# Designing a minibinder for a PadR-family regulator, swap by swap

The target is the transcription regulator PadR N-terminal domain-containing protein from the Terrabacteria group.

Target sequence: MEQKMNEDWVSQIKRGTLEYVVLLLIRNKDRYGYDLIQTLDDFSMLRTKENTVYPLLRRLLKNEYLEAYWQNMGEGIPARKYYKITKSGKMYLSQLEKDWEILVNDISSLKERE

Starting binder: NIIEKILEKVKELKKEVPKVKKSKDSGDSEEKAEKILKVIEEIKKEIIKLFKKLAKNEDEDDDEAEDKKEMLRDLMARLADLMKELDELLDN

Modelled complex:
Amino acid sequence: MEQKMNEDWVSQIKRGTLEYVVLLLIRNKDRYGYDLIQTLDDFSMLRTKENTVYPLLRRLLKNEYLEAYWQNMGEGIPARKYYKITKSGKMYLSQLEKDWEILVNDISSLKERE
Amino acid sequence: NIIEKILEKVKELKKEVPKVKKSKDSGDSEEKAEKILKVIEEIKKEIIKLFKKLAKNEDEDDDEAEDKKEMLRDLMARLADLMKELDELLDN
């Protein structure tokens, strides 16, 4: 295997958690796609690019966990697409939060054993 | 078109920022203006790069093309915000 184990491990963690993280950010406030990329760039484990974020947003819209609206940015400036979490999205996020806490607690318990 | 207007404005602002440096009463504004201009140049480079990808990628599916167009709109709006902020620092 020519890849470093840490980079593959981190990539798999990110793939499994990015949906949860994005929903957390959008629950906090309505956001546009590039805002998410910039916000996540502050976190080394969560840093991501447009070819991951925009397809994820499209999937969350299709599943009706998000809805979108266009904001007029002024004369001669393209409109910006904002994402808002739906009631269904909030319920889904609540389940993800519970599942995450269970996972964290299970791993902690396992580590306390020998 | 709007891309050409943006590029012309960036070129104009690059000329105006050094004039702020020559004013002895504008130290804080000078440093902030230089930082904003650096971000503007980075975003301009990303916009050009994204345009080139859209022009080259004829076999990209419709969803992928729309994702790139959405990012382009996001970048252009952010650039406009930064240019407005810089204009205010330069006293229009």

All structures and outcomes described here are a model's predictions, plausible but untested by experiment.

## 1. K11→L

Q: What does K11→L, in the binder's first helix, do to the starting design?

A: It ranks about the same. Neither lysine nor leucine keeps up a contact with the target here, which may be why losing the charge matters little. The starting design remains the parent, the best design so far and the base for the next variant.

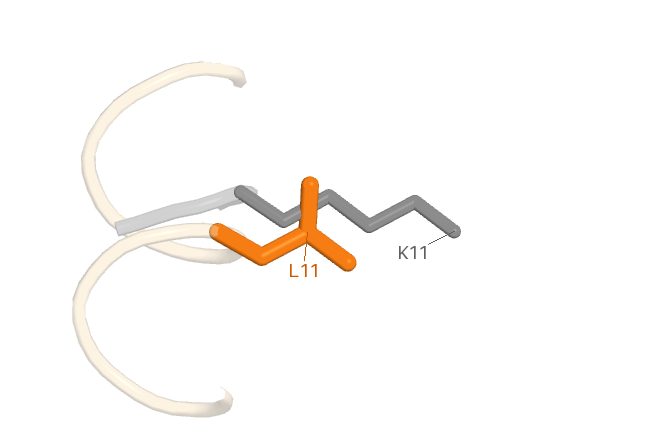
K11→L, with the old side chain gray and the new one orange; target residues, blue in close-ups, are too distant to appear. In every panel, a dashed line is a polar contact in that particular model; some don't hold up in repeat predictions, and the text doesn't count them.

## 2. D74→R + L75→E

Q: How does the third helix take D74→R + L75→E?

A: The pair is predicted to be harmful. Binder D74 lies against target Y32 and Y34 and hydrogen bonds to target Y54 and the backbone of Y34. Arginine still touches Y34 but trades those bonds for one to target Y32. Binder E75 gives up the leucine's contact with target Y34, and the binder docks differently. Either swap could be responsible, and neither is kept.

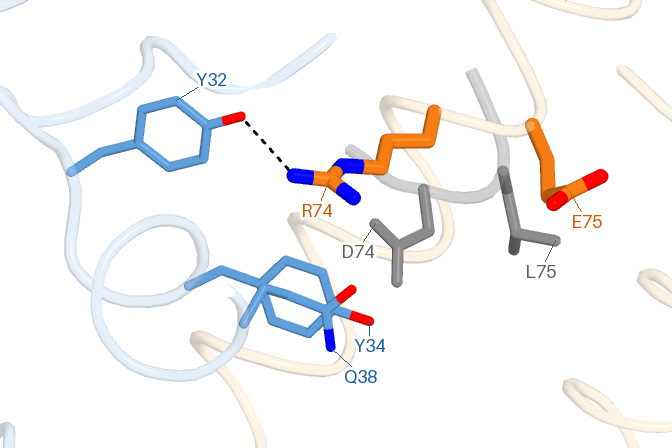
D74→R + L75→E near target Y32, Y34 and Q38, with the old binder overlaid on the new pose.

## 3. D67→E + D81→L

Q: What about D67→E + D81→L, also in the third helix?

A: This variant is less likely to bind, by the model. The longer acid at binder position 67 rests against target Y54, P55 and R58 but loses the salt bridge to R58. Binder L81 meets target I77, where the aspartate only grazed target M73 and R80, and binder M71 leaves target Y34. The lost bridge is a possible cause, though the swaps cannot be separated.

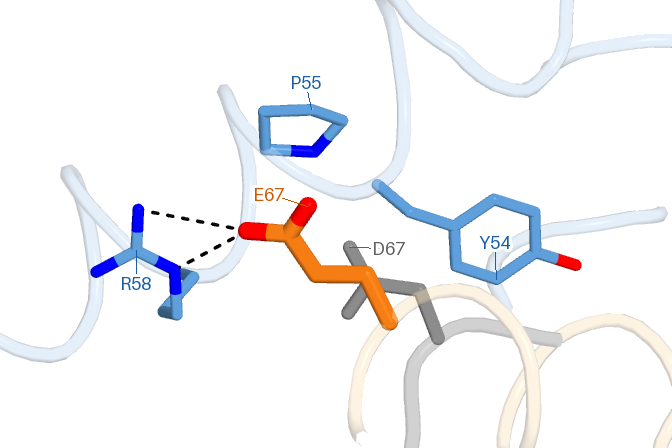
D67→E beside target Y54, P55 and R58.

## 4. D74→N

Q: What happens with D74→N, which turns an acid into an amide of similar size?

A: It ranks lower. Asparagine keeps the contacts with target Y32 and Y34 and the hydrogen bond to target Y54, but loses the bond to the Y34 backbone. A new backbone hydrogen bond between binder D63 and target R58 does not compensate. A charged carboxylate is a good partner for a backbone NH, so this site probably wants aspartate's chemistry as well as its shape.

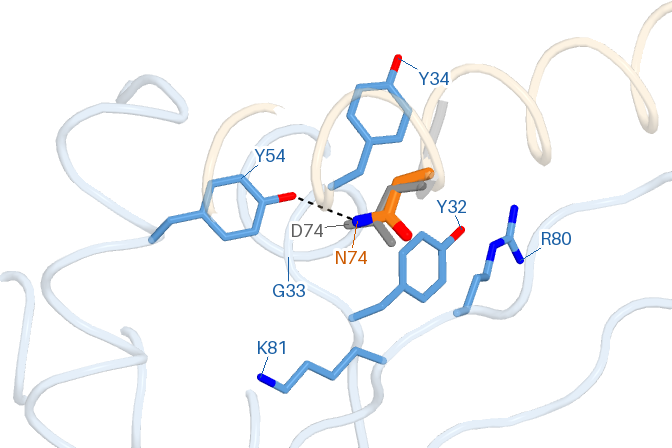
D74→N among target Y32, G33, Y34, Y54, R80 and K81.

## 5. K35→A

Q: Does K35→A, in the second helix, change the picture?

A: The swap is predicted to be harmless, with no real gain. Binder position 35 has no lasting contact with the target as either residue, so trimming it takes nothing obvious from the interface. The parent stays.

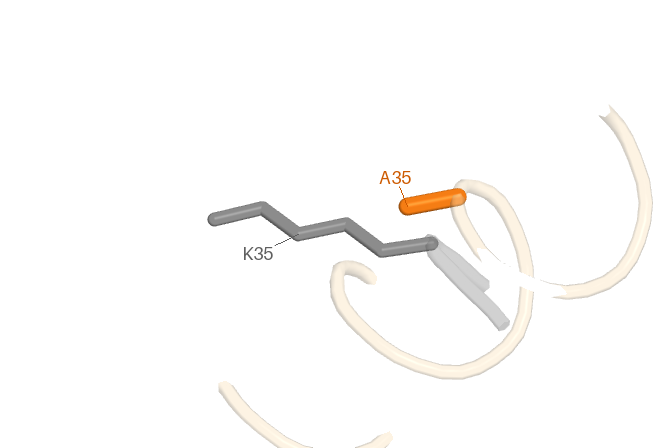
K35→A, with no target residue near enough to show.

## 6. D63→E + R73→T

Q: How does D63→E + R73→T fare in the third helix?

A: It ranks roughly level with the parent and is not kept. Binder E63 preserves the salt bridge to target R58, while T73 still touches target P78 but no longer reaches target W70. Elsewhere, binder E4 pairs with target K49, and binder L7 and V10 meet target Y34 as binder M71 leaves it. These changes may offset one another, or each may matter little.

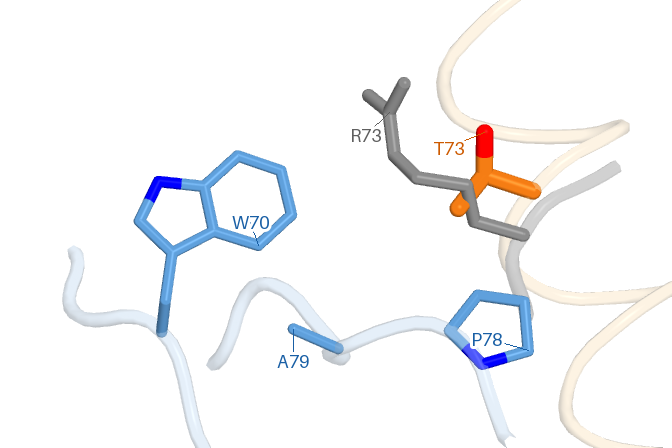
R73→T beside target W70, P78 and A79.

## 7. I2→Y

Q: What comes of I2→Y, at the start of the first helix?

A: It is expected neither to help nor to hurt. The isoleucine only brushes target G76, whereas the larger tyrosine settles against G76 and P78 in a target loop. That extra contact brings no clear benefit, so the parent keeps I2.

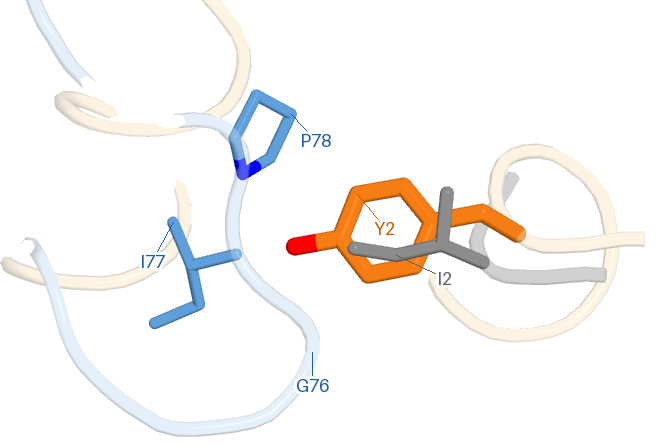
I2→Y next to target G76, I77 and P78.

## 8. E70→F

Q: What does E70→F do in the third helix?

A: It makes the design far less likely to bind, by the model. Binder E70 sits against target Y54 and K81 and hydrogen bonds to target Y83. With phenylalanine, the binder cannot be placed reliably. A plausible reason is that the ring can neither accept that hydrogen bond nor complement the nearby lysine's charge.

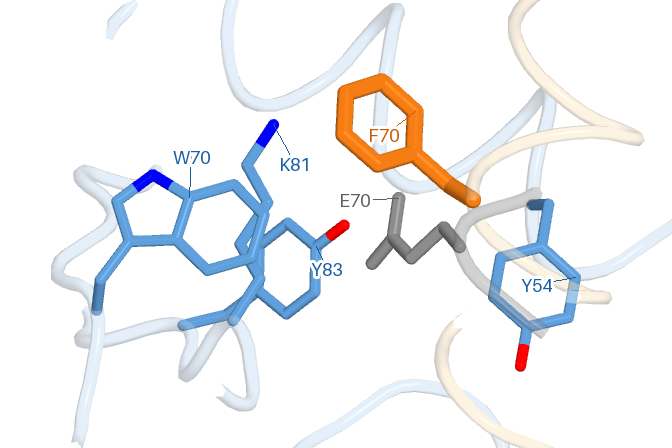
E70→F with target Y54, W70, K81 and Y83.

## 9. I2→S

Q: How does a small polar residue do in the first helix, with I2→S?

A: The ranking hardly moves, and the parent stands. Serine loses the faint touch on target G76. Binder L7 comes against target Y34 and E50, binder M71 leaves target Y34, and binder E4 approaches the similarly charged target E50. Since tyrosine is also tolerated, binder position 2 seems indifferent to size.

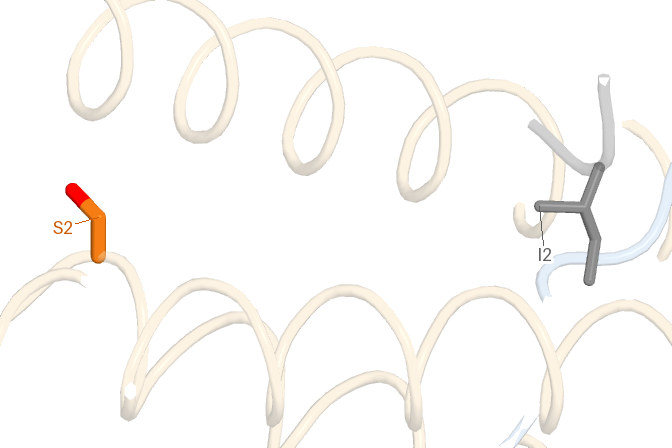
I2→S, with the old binder overlaid on the new pose and no target residue in range.

## 10. E46→D + D63→S

Q: What follows from E46→D + D63→S, in the second and third helices?

A: The pair is predicted to be harmless, though it is not adopted. Binder D46 loses the glutamate's hydrogen bond to target Y34, and S63 touches target R58 without a salt bridge. Binder I3, E4 and L7 gain contacts with target E50, K49 and Y34, respectively, while binder M71 leaves Y34. The lost bonds appear dispensable, or at least replaceable.

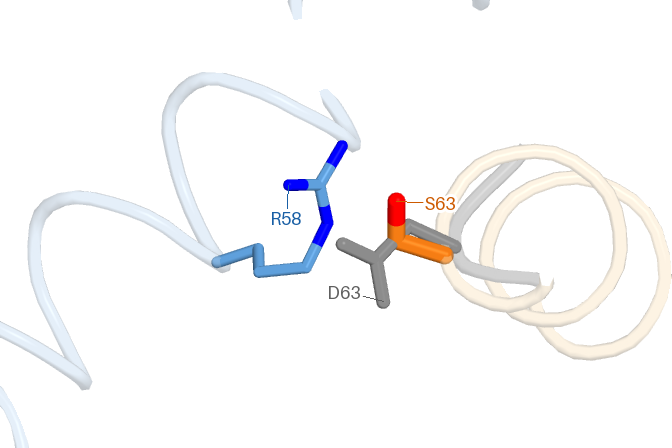
D63→S beside target R58.

## 11. E46→K + E70→F

Q: Where does E46→K + E70→F land?

A: It ranks far lower than the parent. The swaps remove the binder glutamates that hydrogen bond to target Y34 and Y83, and no trustworthy arrangement of the complex emerges. E70→F alone already causes a large drop, so this says little about lysine at binder position 46, except that it offers no rescue.

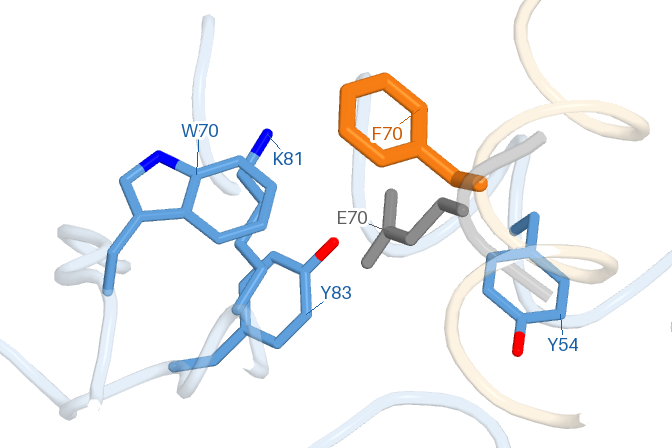
E70→F amid target Y54, W70, K81 and Y83.

## 12. I2→Y + D63→W

Q: What do the aromatic swaps I2→Y + D63→W do together?

A: The variant is about as likely to bind as the parent, by the model, and is set aside. Binder Y2 hydrogen bonds to the backbone of target G76. Binder W63 trades the salt bridge with target R58 for contact with target E50, N51, Y54 and P55. Binder E64 now pairs with R58, perhaps covering the loss, while binder E46 comes near another acid, target E50.

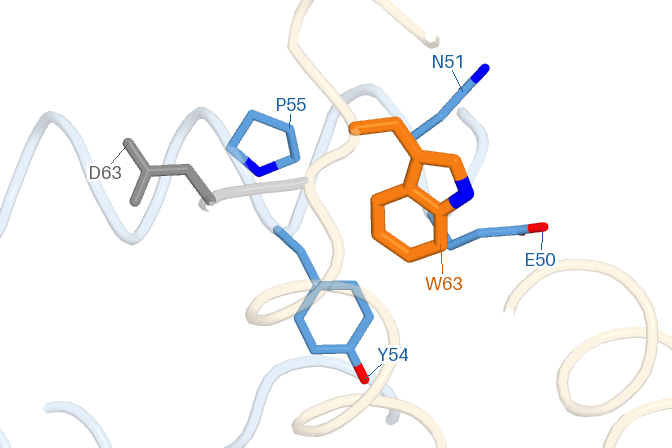
D63→W near target E50, N51, Y54 and P55, with the old binder overlaid on the new pose.

## 13. E70→R

Q: What is the effect of the charge reversal E70→R?

A: It is expected to hurt badly. The model finds no dependable placement, so there are no new contacts to interpret. Arginine would put a positive charge near target K81 and cannot accept a hydrogen bond from target Y83 as glutamate can. Together with phenylalanine's result, this suggests the site needs an acid.

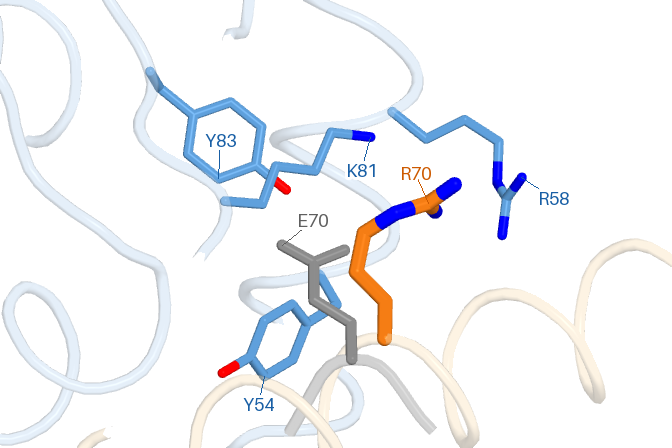
E70→R with target Y54, R58, K81 and Y83.

## 14. R78→S

Q: What is the effect of R78→S, further along the third helix?

A: It ranks higher and becomes the new parent. Binder R78 only skims target Y34, Q38 and R80, whereas serine fits against Y34 and hydrogen bonds to R80. Removing a long, positive side chain from beside a target arginine may relieve crowding or repulsion.

Binder I3, E4 and L7 also engage target E50, K49 and Y34 as binder M71 leaves Y34. The same shifts bring no gain in variant 10, which points to the local change as the likelier cause.

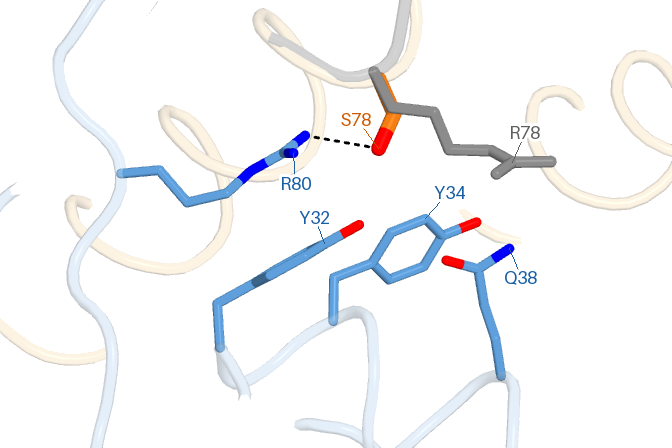
R78→S beside target Y32, Y34, Q38 and R80.

## 15. K14→P + D67→E

Q: How does the new parent respond to K14→P + D67→E, in the first and third helices?

A: The result is inferior by the score. Proline loses the lysine's contact with target Q38, and binder I3, E4 and L7 lose their new contacts, while binder M71 returns to target Y34. This time binder E67 keeps the salt bridge to target R58. Proline tends to disrupt helices and is a natural suspect, but D67→E also appears in the lower-ranked variant 3 and cannot be cleared.

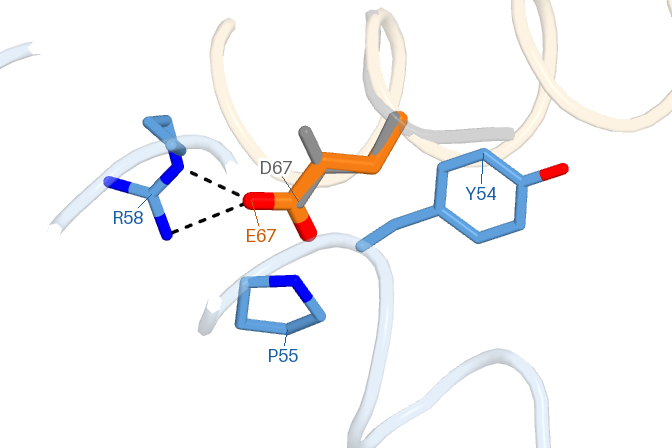
D67→E near target Y54, P55 and R58.

## 16. E70→P

Q: What happens with E70→P?

A: It is predicted to be very harmful. Proline still touches target Y54 but loses target K81 and Y83, hydrogen bond included. Binder R73 also parts from target P78, and binder A77 from target M73. Helix distortion may contribute, but what every replacement tried at this position shares is the missing carboxylate.

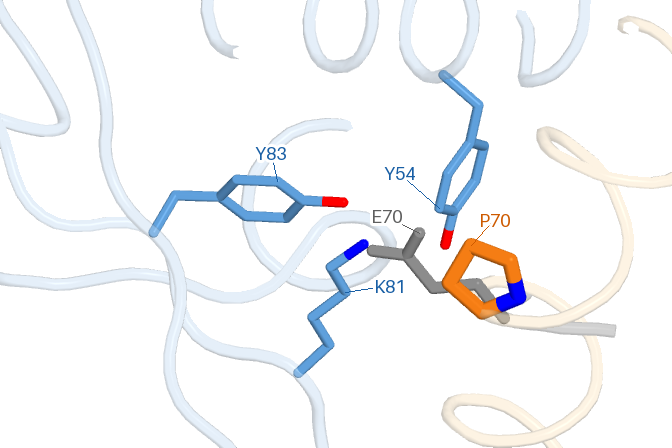
E70→P beside target Y54, K81 and Y83.

## 17. M71→L + A77→G

Q: How does M71→L + A77→G fare in the third helix?

A: It is more likely to bind, by the model, and both swaps join R78→S in the parent. Leucine covers target E50 and Y54, as methionine did. Glycine only brushes target M73, I77 and R80, where alanine rested against M73, and binder I3 and E4 let go of target E50 and K49. The contacts do not explain the gain, and neither swap can be credited alone.

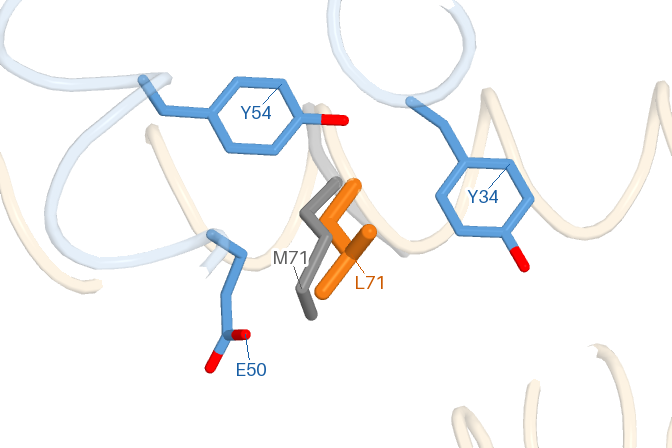
M71→L among target Y34, E50 and Y54.

## 18. L71→R

Q: What does a positive charge do there, with L71→R?

A: The variant is far inferior by the score, so leucine stays. Arginine keeps the contacts with target E50 and Y54 and even adds a salt bridge to E50. Binder D74 gains contact with target Y54, while binder E4 nears the like charge of target E50. These contacts hardly account for so large a drop. Perhaps partly burying a charge, where methionine and leucine both fit, costs more than the bridge returns.

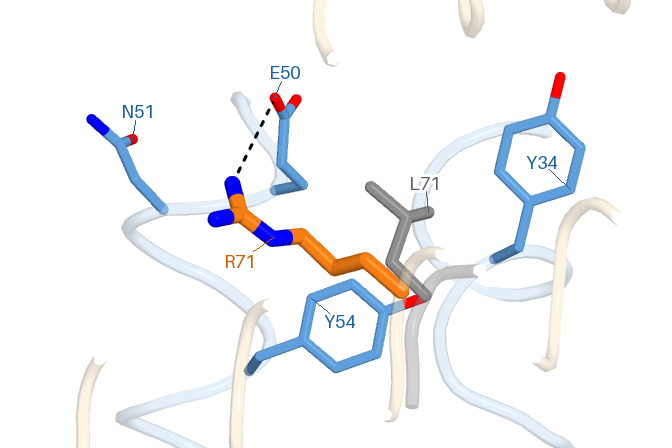
L71→R among target Y34, E50, N51 and Y54.

## What this target wants from a binder

The best design is variant 17, carrying M71→L + A77→G + R78→S. It ranks far higher than the starting design, and its interface is predicted with confidence.

Final binder: NIIEKILEKVKELKKEVPKVKKSKDSGDSEEKAEKILKVIEEIKKEIIKLFKKLAKNEDEDDDEAEDKKELLRDLMGSLADLMKELDELLDN

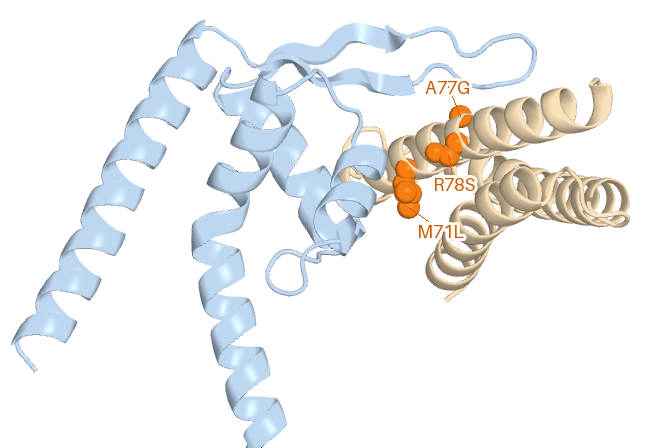
The final complex, with the target pale blue, the binder pale orange and side chains that differ from the start as orange spheres.

The predictions favor an interface built on acids in the binder's third helix. They most clearly want glutamate at position 70, lying against target Y54 and K81 and hydrogen bonding to target Y83. At binder position 74 they favor aspartate, which in the final design bonds to target Y54 and the backbone of target G33 and Y34. Even asparagine falls short there.

Nearby, the model prefers a nonpolar side chain at binder position 71, against target E50 and Y54, and a small polar one at 78, against target Y34. Leucine at 71 and glycine at 77 are supported only as a pair. Binder D67, bridging to target R58, is the safer choice at its position, though it is never changed alone.

The first helix adds support in the final design, with binder L7 and V10 on target Y34, binder K14 on target Q38, and binder K11 now paired with target D41. In the starting design, binder positions 2, 11, 35, 46, 63 and 73 all tolerate some change.

The predictions argue against replacing binder E70 or D74, against arginine at 71 or 78, and probably against proline within the contacting helices. They also give little reason to add bulk or a salt bridge merely to gain another contact.